# A minibinder on the loops of a PEP-CTERM protein

The surface this binder covers is made mostly of loops, rich in glycine, serine and asparagine, with a few strand residues among them. Exposed backbone and small polar side chains offer hydrogen bonds, while tryptophan, phenylalanine and isoleucine provide nonpolar surfaces to lean on. The target is a PEP-CTERM protein-sorting domain-containing protein from Armatimonadota, possibly just one domain of it, and the design is a helical minibinder of 79 residues.

Target sequence: MIGGDSVKTLRIAALAVVGGAIASANATWYFSEAAFVAAIAPGYYLETFAGWTYGSPLNGSQLTWSAPGANGYGWDASAAGGLWSNPDALSTNSAFDPVTITMTGNAATAFGARLANSDINGALINGTVTLDIAGIGLQSMATGGGEQFIGWVGGGAITSATMSADDPGVNSWVNIDNVYTGVVPEPATMLALGLGSAVVALRRRVRK

Starting binder sequence: MSEIEKLIEEIENPKDYSKDEFAKLVSAFQRVTRGYLEEHPEGYEIEQAYRNNKNPDDEESKAILQAMKDFLKEIKEEE

This is the structural model for those sequences.
């Protein structure tokens, strides 16, 4: 009676407990892009601003820009002094000016971006960046001359997010890349992912 | 003397600016005017003009300096 039933059989109670724990995930901030992406449902929208160069397509005369969108998500960017293109990134015309992203598509409960400080030429510099999620709160990080990720995953719809760059000694422009919009996964999706991983692990043991 | 007045005085005593010196002057303008741009959005046009031509020739440089001076005098009257 070794015909694989006790070795190949997964205890349903153990899988149900794992699925239940996954379904109770809390709203929180993320500072790792990989962890943020792992915490949101497949089918999110990622905007990378691919192909943008300094001052093109945005050269400060545009107060707004509508993202192409994907998977039903979309948003508009705005800045009071105008928007600016850095290489493969969204920025502003005026130093210190924040960018506000306003949701226009499907309701999103997750928002995240790579943020950096840039100088007048679009080169990355040291400074501080902030992500402010309307109605929730804000997080700030020192960038150390590179990109830093800040994201929020919550239970409620996000209407807008505001991103900014600051420095006490030099002019700083926010540099925004890899903008994510999406939602928390449904509990059934989390359970399916857990079951798939267990099946893969079991198959490896059986093969030995 | 306010930071606005200091910058007006510097611009009123013109010299031949190097490109680096001119960039620093534009940067000082941006920091001094930061709190006034919502009510005086024409200041954003000065920033845009420089960024779209970050190596302005002498005529363009004089036009940018004159625009900066005019803007600074306008907001100084509100102090």

Nothing here is measured in a lab: every structure and every outcome is a computed prediction.

The binder begins by touching the target mainly through helices 2 and 3. On helix 2, S27 and Q30 hydrogen-bond to target N171, and R31 to the backbone of target V170. In the following loop, R34 rests on target F96 and forms a salt bridge with target D166. On helix 3, Y44 lies against target A80, G81 and S94, and Y50 against target I120, with E47, Q48, R51 and N52 supplying polar contacts. Each variant is made from the running best, initially the starting design, and compared with it.

## Helices 2 and 3 across the target's loops

Variant 1 combines R31Y and N52W, which, per the model, probably lower affinity for the target. Before the change, binder R31 bonds to the backbone of target V170, while binder N52, on helix 3, bonds to the backbone of target N59 and touches target W84. The variant has no reliable placement, so its new contacts are unknown. Tryptophan may be too bulky for the spot asparagine fills, but the mutations cannot be judged separately, and neither is kept.

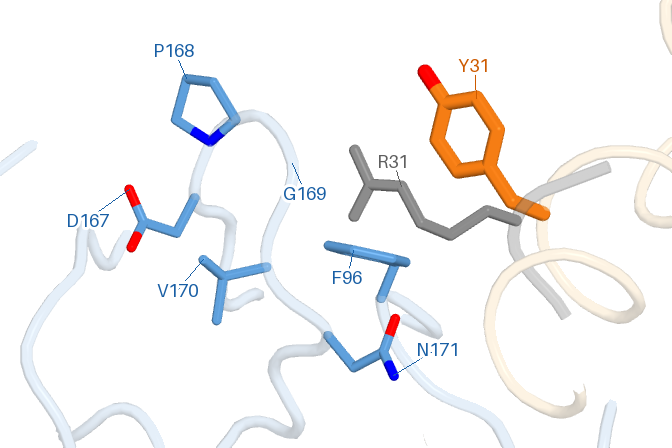
R31Y beside target F96 and the loop from D167 to N171, with the old side chain gray, the new one orange and target residues blue. These views use one predicted model apiece and draw its polar contacts as dashes; only those that persist from model to model count as bonds in the text.

Variant 2 carries R34M, Q48G and R51Y, and its predicted grip on the target loosens. Binder R51 normally lies against target W84, I120 and W173 while hydrogen-bonding to the backbone of T92, N93 and I120. Arginine suits this job, since its long chain packs and its tip donates hydrogen bonds in several directions. Tyrosine cannot copy that pattern. Methionine at 34 also gives up the charge that pairs with target D166, and glycine at 48 removes the side chain reaching target N59, G60 and S61. The model cannot settle on a complex, and any of these losses could contribute.

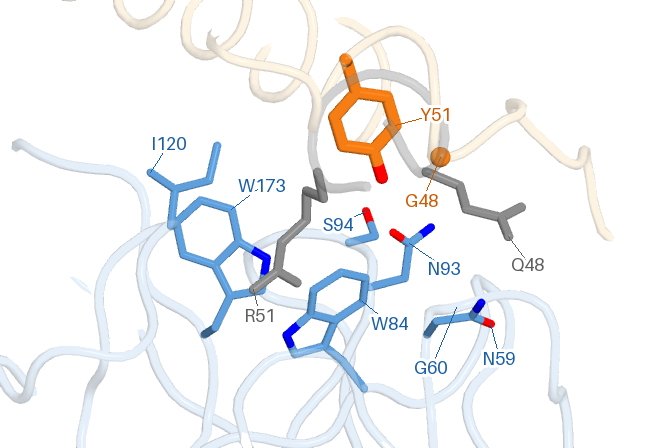
R51Y and Q48G, laid onto the earlier design's pose, near target N59, G60, W84, N93, I120 and W173.

Variant 3, R31H with R51S, looks like a binder downgrade when checked in silico. Its position on the target is uncertain. Serine is probably too short to reach the tryptophans and backbone groups that binder R51 engages, though histidine at 31 may also miss the bond to target V170.

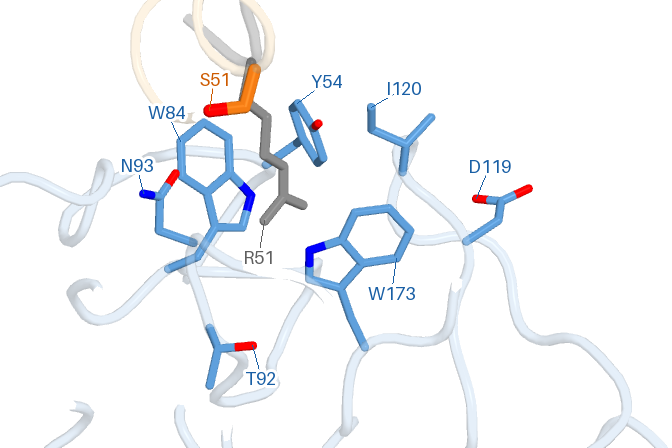
R51S, laid onto the earlier design's pose, with target W84, T92, N93, I120 and W173.

Variant 4 brings together R31V, R51Y and K54R, and the set appears to compromise binding in the prediction. Binder K54, in the loop after helix 3, hydrogen-bonds to target N121, something arginine could in principle do too. Valine at 31 has no polar tip, however, and R51 is again missing. With no dependable structure to apportion the loss, the starting design remains the running best.

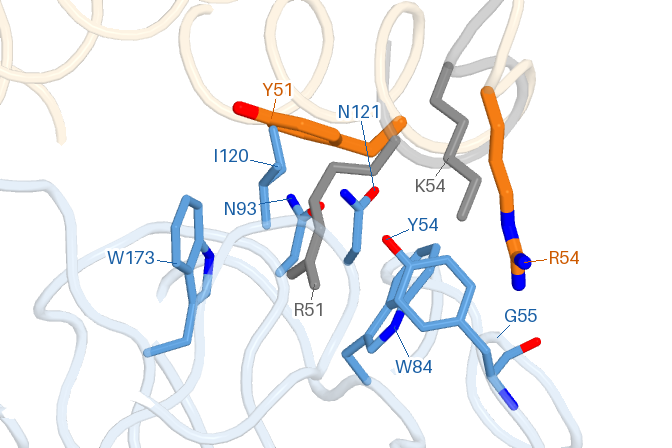
R51Y and K54R, laid onto the earlier design's pose, near target Y54, W84, I120, N121 and W173.

## The V170 loop and the W84 patch

Variant 5 introduces R31Y, E47Q and I75V, and per the model it probably boosts affinity by a large margin. Where arginine bonded to the backbone of target V170, binder Y31 nestles against target F96, G169, V170 and N171. It hydrogen-bonds to the backbone of G169, and its own backbone bonds to N171. A broad ring with a polar tip plausibly suits a loop offering both nonpolar surface and exposed backbone.

Binder Q47 hydrogen-bonds to and touches target S94 just as glutamate did, but without the charge. V75, on helix 4, has no lasting contact with the target. Position 31 shows the clearest change, though the gain belongs to the set, and all three mutations enter the running best. Since R31Y also appears in variant 1, the loss there may stem from N52W or from the absence of these other mutations.

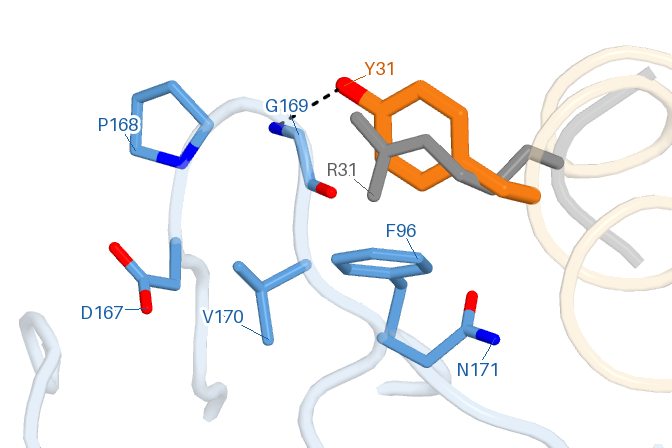
R31Y with target F96, G169, V170 and N171.

Variant 6 pairs R51A with N52Y, and the modelled grip loosens sharply. In the running best, binder R51 holds its earlier contacts and also hydrogen-bonds to target Y54. Alanine can supply little of this, while tyrosine may crowd the space where binder N52 meets target N59 and W84. These remain inferences, as no trustworthy complex emerges.

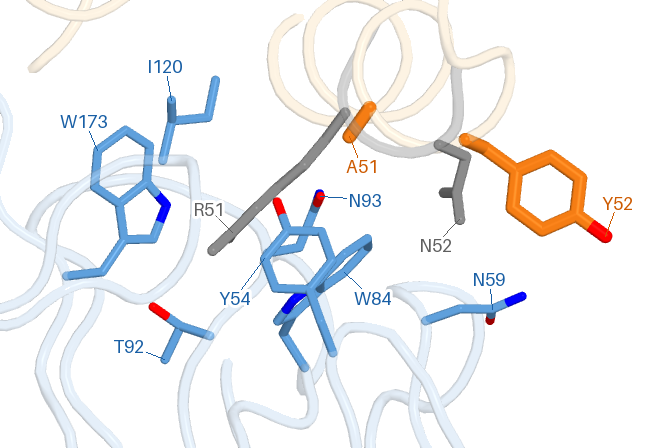
R51A and N52Y, laid onto the earlier design's pose, near target Y54, N59, W84, I120 and W173.

Variant 7, with Q30H, Y31N and N52S, looks like a major downgrade in silico. Binder Q30, which now rests on target W173, becomes histidine. Asparagine at 31 lacks the ring that covers target F96 and the V170 loop, and serine at 52 may fall short of target N59. The binder's placement is unresolved, so the share due to each is unknown.

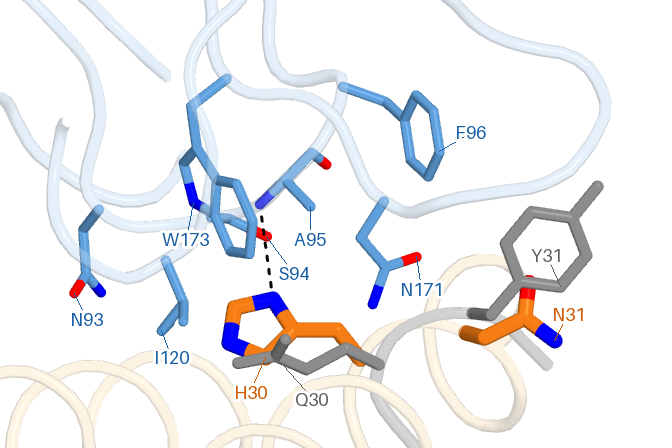
Y31N and Q30H near target F96, I120, N171 and W173.

## Around target S94, N59 and F96

Variant 8 makes Q47E and Q48H, which appear to compromise predicted binding severely. The first restores a negative charge beside target S94. The second replaces a flexible glutamine that bonds to target S61 and the backbone of N59 while lying against G60. A stiffer histidine ring might not follow that loop as well, but the model offers no firm arrangement to check this against.

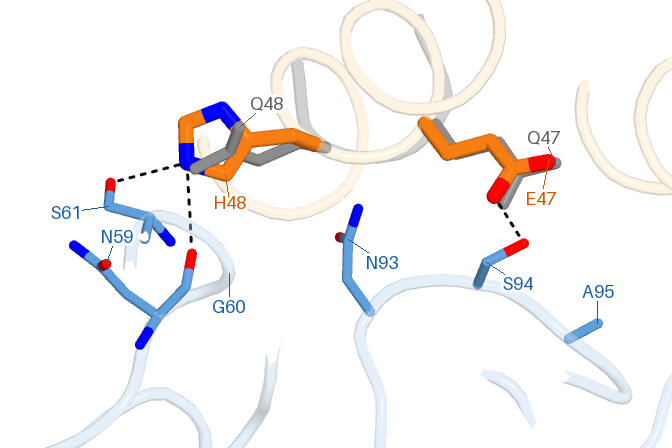
Q48H and Q47E beside target N59, G60, S61, N93 and S94.

Variant 9 reverts two positions with Y31R and Q47E, and the model suggests much lower affinity. Binder R31 touches target V170 and bonds to its backbone and to N171, but the tyrosine's contacts with F96 and G169 disappear. Binder E47 meets target S94 as glutamine did. Elsewhere, binder S27 loses a hydrogen bond to target N171, and binder Q48 merely touches target S61 instead of bonding to it.

Because V75 is still present, it seems insufficient to explain the gain in variant 5. The contacts point toward Y31, although the charge at 47 could matter as well.

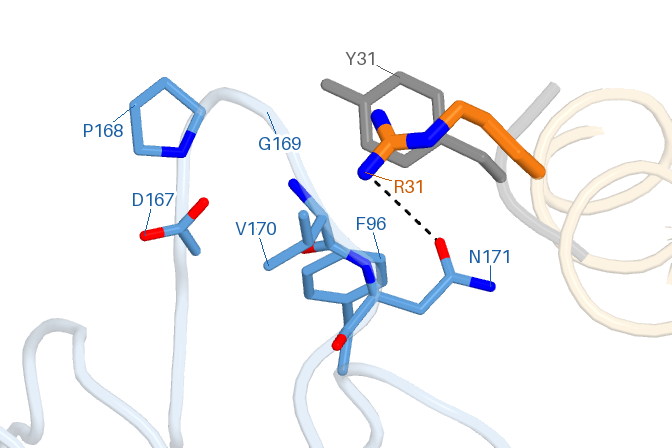
Y31R beside target F96, G169, V170 and N171.

Variant 10 carries Y31Q, R34D and Y44V, and its computed grip loosens greatly. It strips the binder of the ring at 31 and the ring at 44, which covers target A80, G81 and S94. It also swaps the arginine resting on target F96 for a short acid, which might be repelled by nearby target D166. Lost packing is a reasonable explanation, though no convincing complex is available to confirm it.

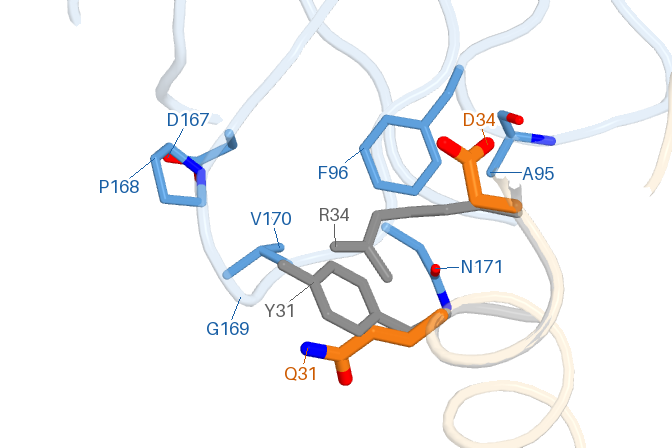
Y31Q and R34D, laid onto the earlier design's pose, near target A95, F96 and the loop from D167 to N171.

Variant 11, Y31R with Q48R, looks like a steep downgrade on computation. Binder Q47 stays this time, yet the model cannot place the binder with confidence. The result fits a preference for tyrosine at 31, but arginine at 48 could also be too long for the stretch from target N59 to S61. The running best is still variant 5.

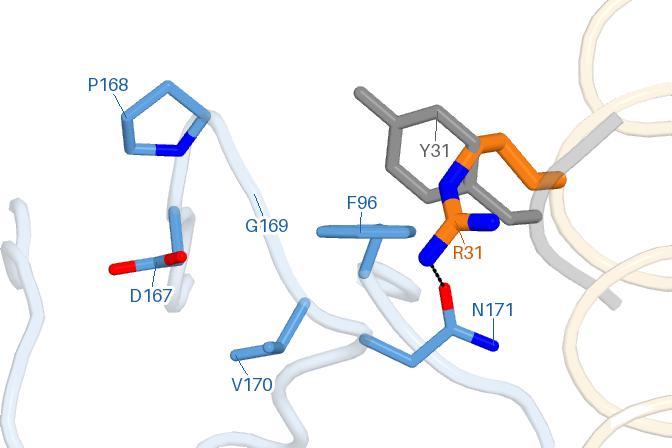
Y31R with target F96 and residues D167 to N171.

## From target I120 and W173 to the binder's outer positions

Variant 12 introduces Q30F and E77K, which appear to boost predicted binding. Glutamine at binder position 30 touched target W173, and phenylalanine reaches both W173 and I120. An aromatic ring is a natural partner for these nonpolar side chains. Binder K77, on helix 4, makes no persistent target contact, but it reverses a charge and an indirect effect is possible. Binder Q48 also trades its hydrogen bond with target S61 for simple contact. Both mutations pass into the running best.

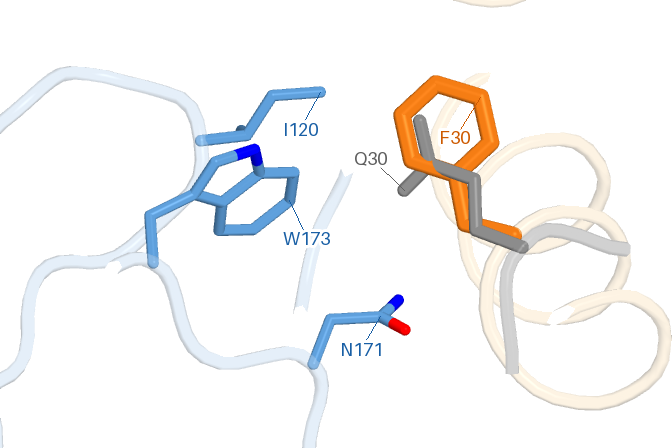
Q30F near target I120, N171 and W173.

Variant 13 combines F30A and R34L, which, according to the model, probably lower affinity a great deal. Alanine removes the binder's ring from target I120 and W173. Leucine is nonpolar, but may not lie along target F96 as the longer binder R34 does. The binding geometry is left undetermined, and neither mutation is kept.

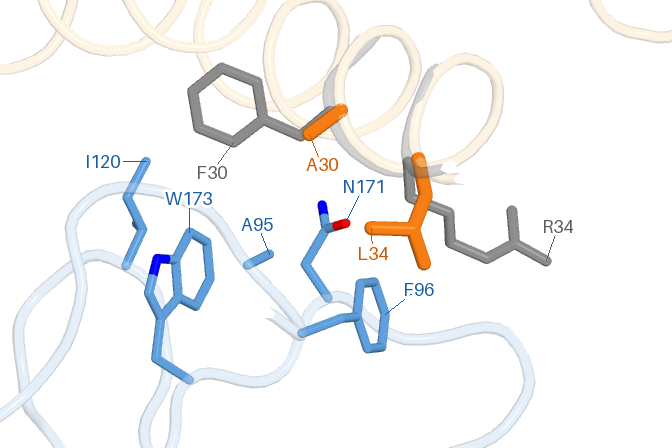
R34L and F30A, laid onto the earlier design's pose, near target F96, I120 and W173.

Variant 14 carries Q48N and N52R, and the predicted grip loosens substantially. The shorter binder N48 touches target G60 and N93 and hydrogen-bonds to N93, but loses the bond to the N59 backbone and the contact with S61. Binder R52 only grazes target N59, S61 and W84, where asparagine bonded to N59 and sat against W84. Neither position now anchors the N59 backbone, suggesting that side-chain length matters here as well as polarity.

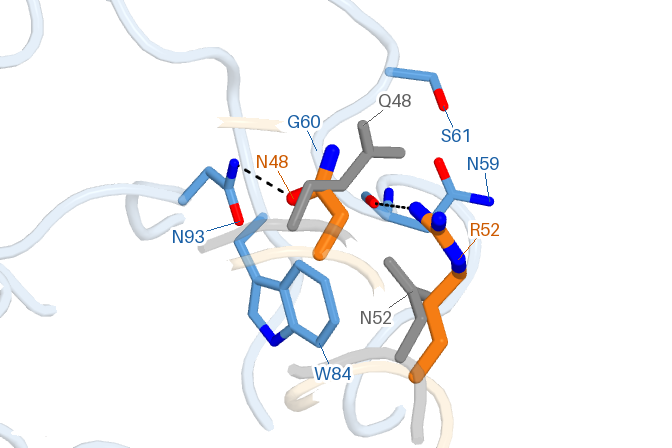
Q48N and N52R beside target N59, G60, S61, W84 and N93.

Variant 15, P14A with F22V, looks like a binder upgrade in silico. Binder position 14 lies in a loop and 22 in helix 2, and neither maintains contact with the target before or after. Elsewhere, binder Q48 shifts its packing from target S61 to N93, and binder N52 now also rests against target N59. The mutations may adjust how the helices sit, but the contacts do not clearly explain the gain. Both are carried forward.

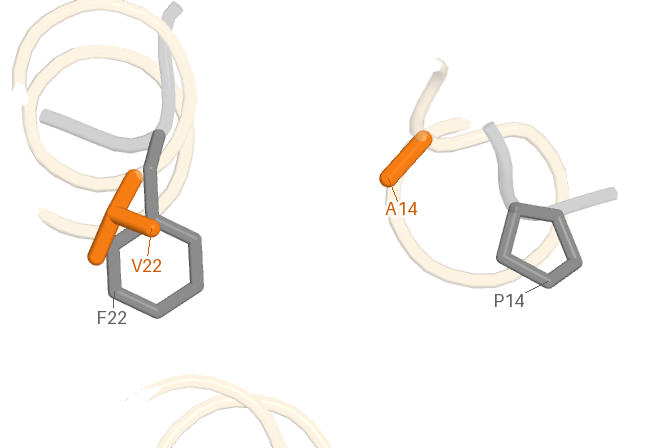
P14A and F22V, with no target residue close enough to be drawn.

## The interface as a whole

Variant 15 is the best design overall, with P14A, F22V, Q30F, R31Y, E47Q, I75V and E77K relative to the start. It is predicted to bind far better than the starting design, and its modelled interface is confident.

Final binder sequence: MSEIEKLIEEIENAKDYSKDEVAKLVSAFFYVTRGYLEEHPEGYEIQQAYRNNKNPDDEESKAILQAMKDFLKEVKKEE

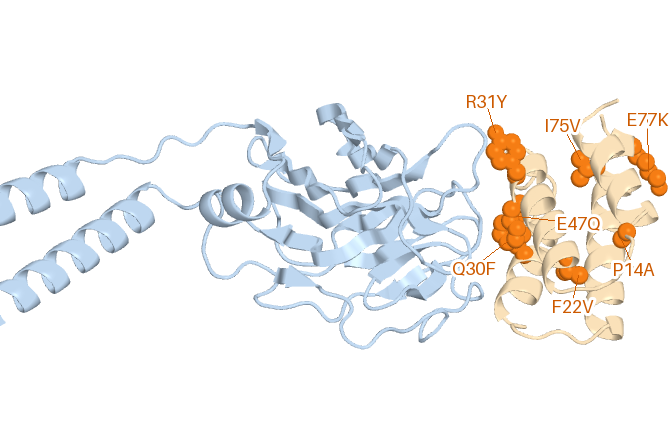
The whole final complex, with the target pale blue, the binder pale orange and side chains that differ from the start as orange spheres.

On helix 2, the predictions favor aromatic side chains: phenylalanine at binder position 30 against target I120 and W173, and tyrosine at 31 against target F96 and the loop from G169 to N171. Beside them, binder S27 bonds to target N171 and binder R34 rests on target F96.

On helix 3, they favor arginine at 51, which combines packing on target W84, I120 and W173 with hydrogen bonds to target Y54 and the backbone of T92, N93 and I120. Neutral amides suit the polar loops, with binder Q47 at target S94 and binder Q48 and N52 at the N59 backbone. Binder Y44 and Y50 add packing, though Y50 is never varied.

The predictions argue against giving up the rings at 30 and 31, replacing R34 or R51, or changing the size of the amides at 48 and 52. Every variant changes several positions at once, so these preferences rest on recurring patterns and modelled contacts, and the effect of any single mutation remains an inference.